Changes to a minibinder against a ParB N-terminal domain-containing protein

The target is a ParB N-terminal domain-containing protein from Cyanophyceae, and the sequence used may be only one domain of it.

Target sequence: MKLQTKLIAVKRINSSTARSSFSADEIEQVANLIVNAEGIINPIILRQHSLESYEVVDGHFEYHAAVRAKEISLLKGETVQAIILEPENEEILLEQVSILRRILLHHSHLQPHLP

Starting binder, 88 residues: GEIFRFGEGIFVEIREAGNQVAVEVDGYDINIEKELFEVRIIYIINDEKEPVKEEVLLELKEEVIEEDKEYIEEAIEIAKEIIEELSQ

Nothing here was tested at the bench: the structures, and every effect on binding, are a model's predictions.

Step 1 makes three changes to the starting design: F11->I, Y28->F and E33->T. Together they are predicted to be very harmful, and the model no longer places the binder with confidence. In the starting design, F11 on strand 2 lies against the target's E78 and T79. Y28 on strand 3 covers target L74, L75 and E78 and hydrogen-bonds to E78, while the side chain of E33 on strand 4 hydrogen-bonds to the backbone of L74. Phenylalanine has no hydroxyl, so F28 cannot keep the bond to E78, which may be part of the problem. The starting design remains the best so far.

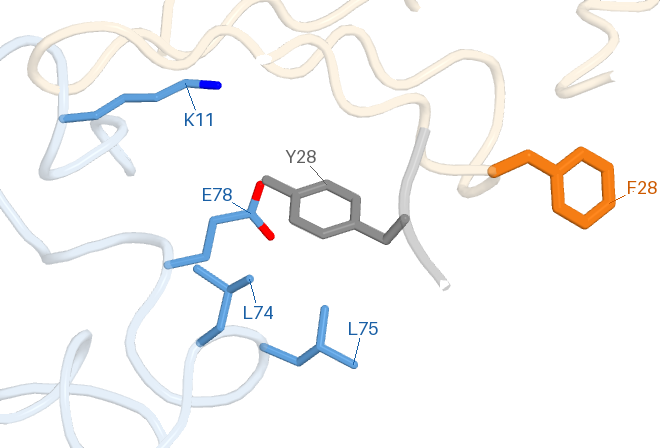
Close-up of Y28->F laid onto the earlier design's pose, with the old side chain gray, the new one orange and target residues K11, L74, L75 and E78 blue. Here and below, any dashes link polar atoms that lie close in one sampled model; a bond that most other predictions lack is treated as absent in the text.

Step 2 also starts from the original design, with F11->H, R15->K and A17->T. Predicted binding is much weaker, again without a trustworthy pose. R15, on strand 2, sits over target R12 and L51, pairs with E52 and hydrogen-bonds to the backbone of L51, though its charge is also close to the like charge of R12. A17, on the same strand, touches L51. Lysine keeps the positive charge, so charge alone does not explain the loss, and the three changes cannot be separated. The starting design still stands.

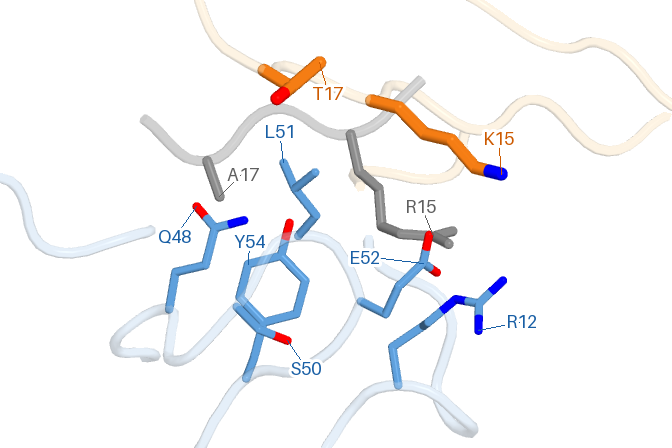
Close-up of R15->K and A17->T, with target residues R12, Q48, S50, L51, E52 and Y54.

Step 3 changes two neighbors on strand 2, E13->D and R15->L. The pair is predicted to be helpful, and it becomes the best design so far. E13 had little contact with the target, near A9 and R12; D13 forms a salt bridge with R12. L15 gives up the salt bridge with E52 and the bond to the backbone of L51, but still rests on R12 and L51. A likely reason is that leucine keeps the greasy contact without placing a positive charge beside R12. Which change matters more is unknown.

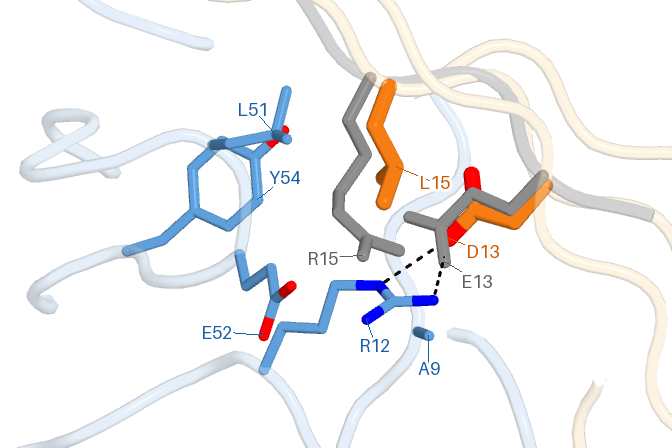
Close-up of R15->L and E13->D, with target residues A9, R12, L51, E52 and Y54.

Step 4 tries L15->Y, E16->I and D26->W on that design. The combination is predicted to be very harmful, with no reliable placement. Before it, L15 covers R12 and L51, the backbone of E16 hydrogen-bonds to target Q48, and D26 on strand 3 pairs with K11 while lying near the like-charged E78. Two of the new side chains are much bulkier than the old ones, so crowding is a possible cause. The step 3 design is kept.

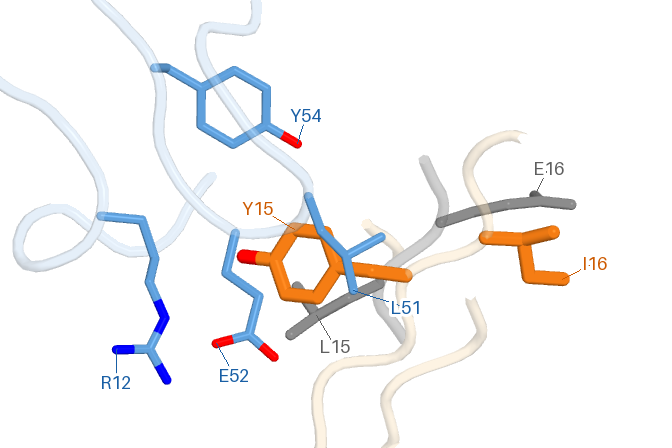
Close-up of L15->Y and E16->I, with target residues R12, L51, E52 and Y54.

Step 5 puts D13->P, L15->V and A17->G into strand 2. Predicted binding is much weaker, and the pose is lost. Proline cannot supply the backbone NH that strands use for pairing, and it also removes the charge that D13 offers to R12, so it is a plausible culprit, though not an isolated one. The step 3 design is still the best so far.

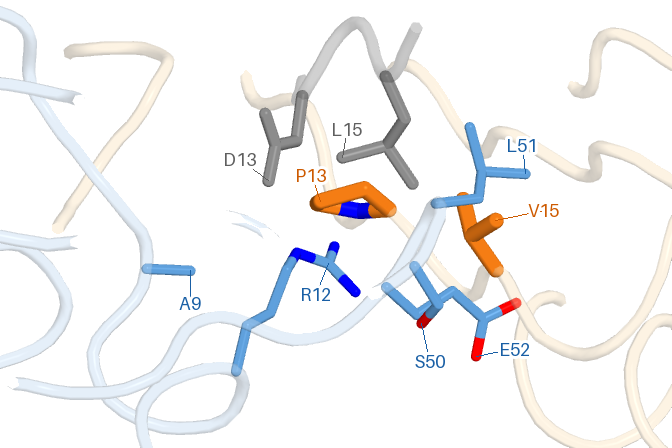
Close-up of L15->V and D13->P laid onto the earlier design's pose, with target residues A9, R12, S50, L51 and E52.

Step 6 combines A17->F, I30->V in a loop and R40->K on strand 4. Together they are predicted to be helpful, and the result is the new best design. A17 touched only L51; F17 spreads over Q48, H49, S50 and L51. V30 still meets L75, and K40 keeps both its contact and its salt bridge with E52. The larger aromatic surface at 17 is the most visible gain, but the three changes were made together.

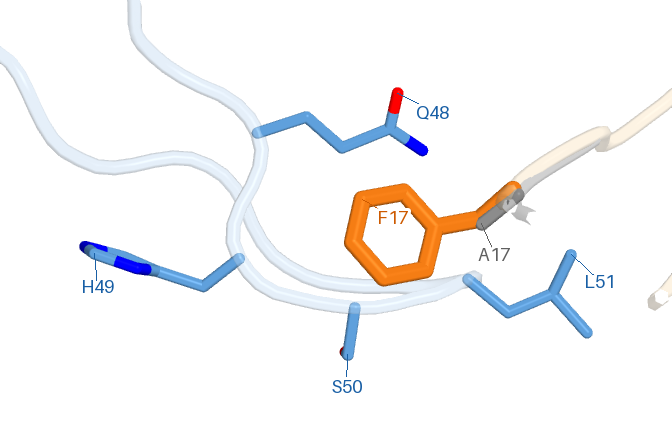
Close-up of A17->F, with target residues Q48, H49, S50 and L51.

Step 7 applies F17->R and A22->Q. This pair is predicted to be very harmful, leaving no dependable pose. F17 had its broad contact with Q48 through L51, while A22 on strand 3 sits at the edge of L51. Both replacements are longer and polar where the old side chains were nonpolar, which may suit this surface poorly. The step 6 design carries on.

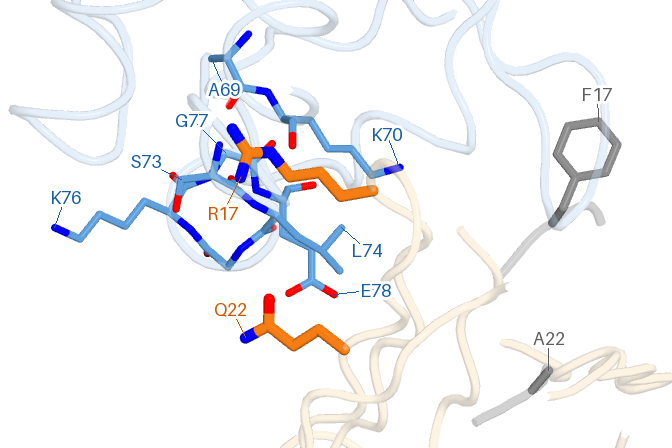
Close-up of F17->R and A22->Q laid onto the earlier design's pose, with target residues A69, K70, S73, L74, L75, K76, G77 and E78.

Step 8 changes two aromatic residues, F11->N and Y28->Q. Predicted binding is much weaker, and the complex is not confidently modelled. F11 had been against E78 and T79, and Y28 against L74, L75 and E78. Both new side chains are polar and lack a ring, so lost nonpolar surface is a reasonable explanation. The step 6 design remains the best so far.

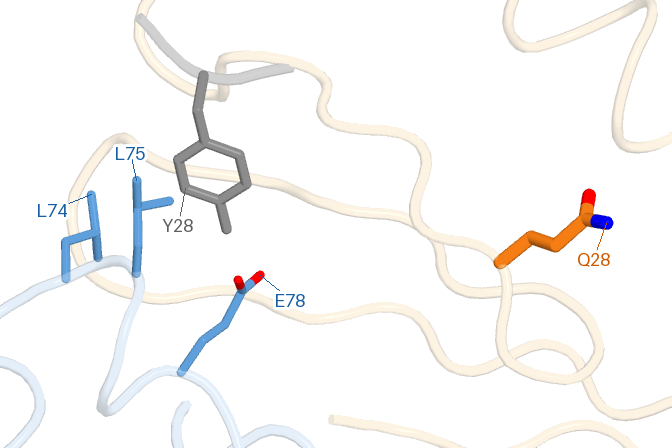
Close-up of Y28->Q laid onto the earlier design's pose, with target residues L74, L75 and E78.

Step 9 shortens two acids' positions, with E16->D and E33->S. The outcome is predicted to be very harmful, once more without a clear pose. E16 contributes a backbone hydrogen bond to Q48. The side chain of E33 now bonds to S73 as well as to the backbone of L74, and touches L75. Serine is shorter and uncharged, so it may not replace those contacts. Nothing is carried forward.

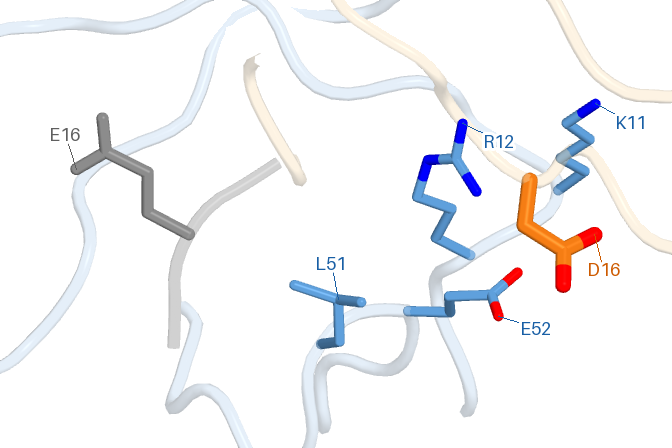
Close-up of E16->D laid onto the earlier design's pose, with target residues K11, R12, L51 and E52.

Step 10 introduces two histidines, F11->H and E16->H. They are predicted to be harmless, with binding about level with the best design so far, which is retained. H11 loses T79 but stays against E78 and gains a hydrogen bond to it. H16 keeps the backbone bond to Q48, as expected for a contact that does not use the side chain. Histidine is both aromatic and polar, which may be why it can stand in at 11.

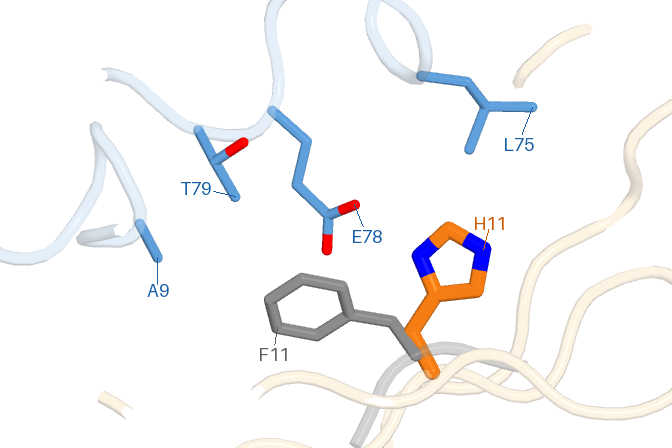
Close-up of F11->H, with target residues A9, L75, E78 and T79.

Step 11 is a single change, E16->Q. It makes essentially no difference to predicted binding, and the step 6 design is kept. The backbone bond to Q48 is unchanged. Since glutamine is close to glutamate in size but uncharged, the negative charge at 16 appears to matter little.

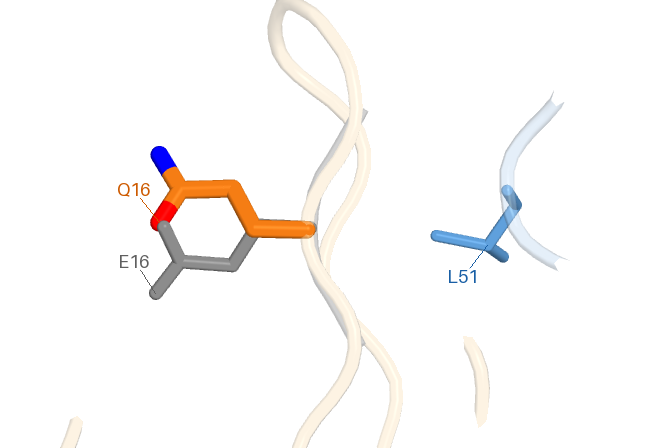
Close-up of E16->Q, with target residue L51.

Step 12 pairs L15->R with F17->A. Predicted binding is about the same, so the best design does not change. R15 regains the salt bridge with E52 and the bond to the backbone of L51, but again puts like charge near R12. A17 retreats to L51 alone, and D13 loses its salt bridge with R12 while E38 gains one. The new polar contacts may offset the lost nonpolar ones.

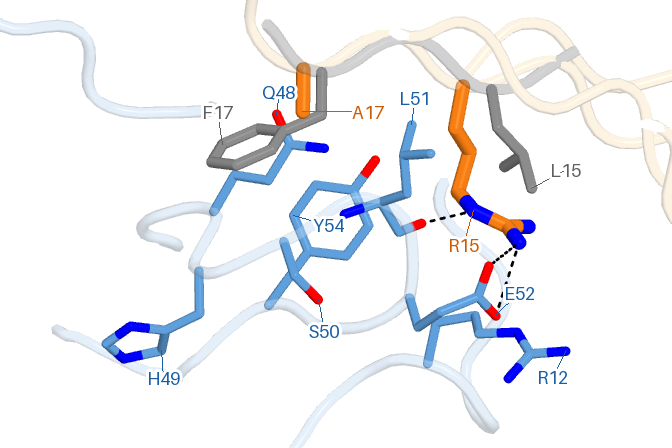
Close-up of L15->R and F17->A, with target residues R12, Q48, H49, S50, L51, E52 and Y54.

Step 13 makes the changes Y28->W, E33->K and E35->D. They are predicted to be harmful, and are dropped. W28 still covers L74 and L75 but loses E78 and the hydrogen bond to it. K33 is left only near L74, without its former bonds, and D35, one carbon shorter, no longer reaches K11 for a salt bridge. Any of these losses could contribute.

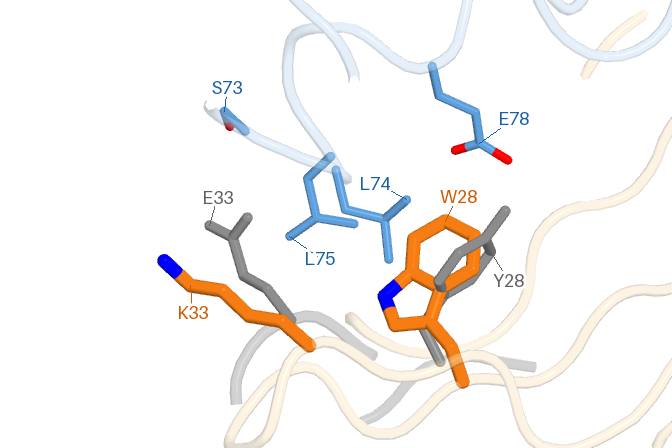
Close-up of Y28->W and E33->K, with target residues S73, L74, L75 and E78.

Step 14 changes G7->S on strand 1 and D26->M on strand 3. Predicted binding is stronger, and this is the new best design. S7, like G7, has no steady contact with the target. M26 gives up the salt bridge with K11, but also removes a negative charge from beside E78, which may compensate. Elsewhere, strand 1 gains contacts: G1 bonds through its backbone to Y54, E2 touches K6, and I3 pairs backbone to backbone with L7. The two changes are not separated.

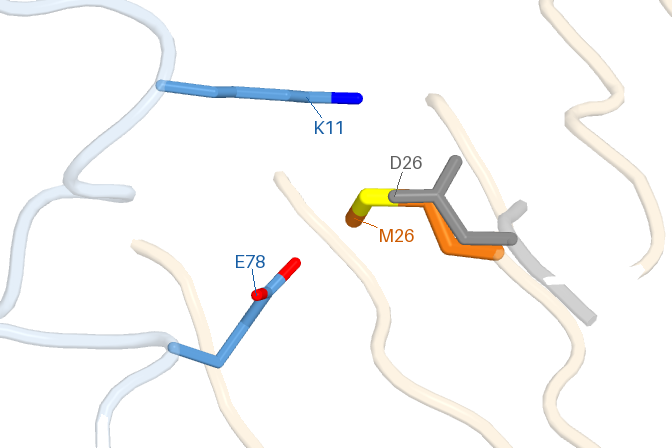
Close-up of D26->M, with target residues K11 and E78.

Step 15 returns to strand 2 with D13->M and L15->V. The pair is predicted to be very harmful, this time with contacts that can be read. M13 touches R12 but cannot form a salt bridge with it, and V15 reaches L51 but no longer R12. The new strand 1 contacts of G1 and E2 also disappear. Valine's smaller size fits the lost reach at 15. The step 14 design stands.

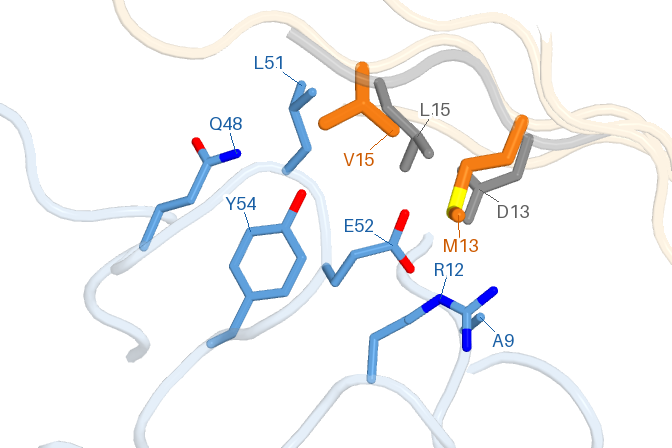
Close-up of L15->V and D13->M, with target residues A9, R12, Q48, L51, E52 and Y54.

Step 16 is one change, L36->I on strand 4. It is predicted to be helpful, and it is carried forward as the best design so far. Neither side chain has a steady contact with the target, and the small shifts elsewhere do not explain the gain. An effect within the binder itself is possible, but the contacts cannot show it.

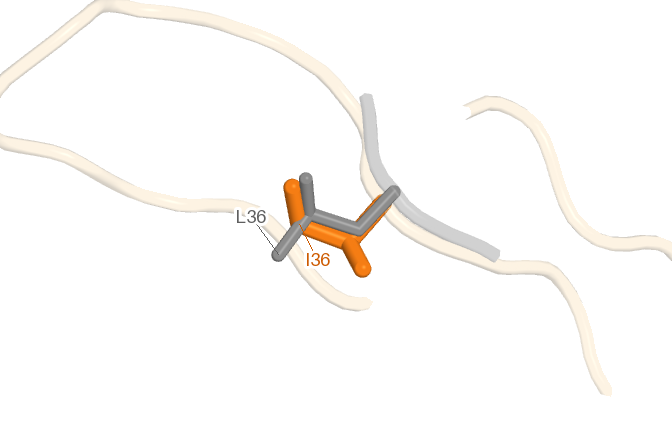
Close-up of L36->I, with no target residue near enough to be drawn.

Step 17 replaces two acids on strand 4, with E33->V and E35->M. Predicted binding is much weaker, so both are discarded. V33 touches L74 but cannot make the side-chain hydrogen bond to its backbone. M35 removes a like charge from near E78, yet that brings no visible benefit here. Y28 also loses E78, and I42 loses L51. The loss of the bond at 33 is the simplest explanation, though not a proven one.

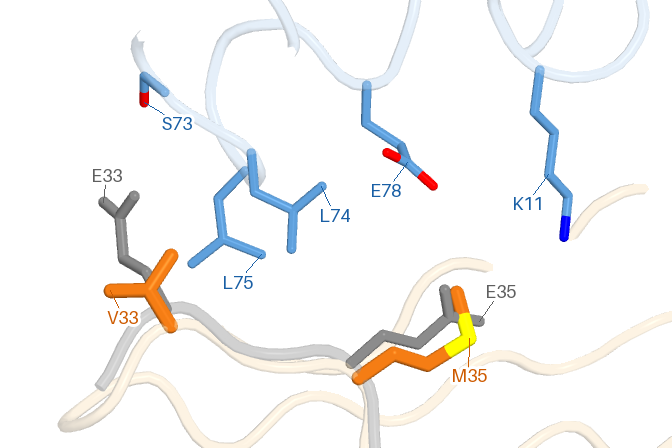
Close-up of E33->V and E35->M, with target residues K11, S73, L74, L75 and E78.

The best design overall is therefore the one from step 16. It carries G7->S, E13->D, R15->L, A17->F, D26->M, I30->V, L36->I and R40->K, and its predicted binding is far stronger than the starting design's.

Final binder: GEIFRFSEGIFVDILEFGNQVAVEVMGYDVNIEKEIFEVKIIYIINDEKEPVKEEVLLELKEEVIEEDKEYIEEAIEIAKEIIEELSQ

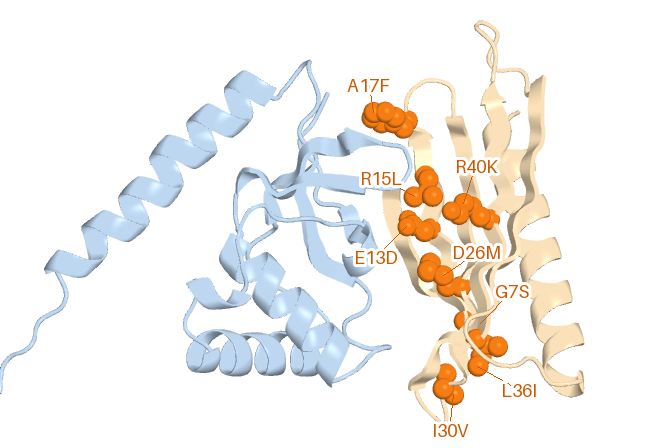
The whole final complex, with the target pale blue, the binder pale orange and the side chains that differ from the start shown as orange spheres.

What the predictions favor is a binder that meets this target with nonpolar side chains in the middle and well-placed charges around them. On strand 2, position 15 does well with leucine over R12 and L51. Arginine is tolerated there alongside F17->A, while both combinations containing valine fare badly. Position 17 favors phenylalanine across Q48 to L51; alanine is workable, but arginine, threonine and glycine appear only in combinations that fail. Position 13 suits aspartate, facing the positive charge of R12, and proline or methionine there is best avoided.

Toward target residues L74 to T79, an aromatic residue is the safer choice at 11, where phenylalanine and, in one pairing, histidine both serve. Tyrosine is the one to keep at 28, since it offers both a ring and a hydrogen bond to E78; phenylalanine, glutamine and tryptophan all occur in weaker combinations. Glutamate should stay at 33, where its side chain holds the backbone of L74: threonine, serine, lysine and valine all come with losses, though never tested alone. At 40, lysine keeps the salt bridge with E52. At 26, methionine is acceptable, so a charge facing K11 is not essential there.

Position 16 is more forgiving, because its contact with Q48 comes from the backbone: glutamine is harmless alone, and histidine is harmless beside H11. Isoleucine and aspartate there belong to failed combinations, so that freedom has untested limits. Finally, L36->I is a reminder that a residue away from the target can still shift the prediction, for reasons the contacts do not reveal.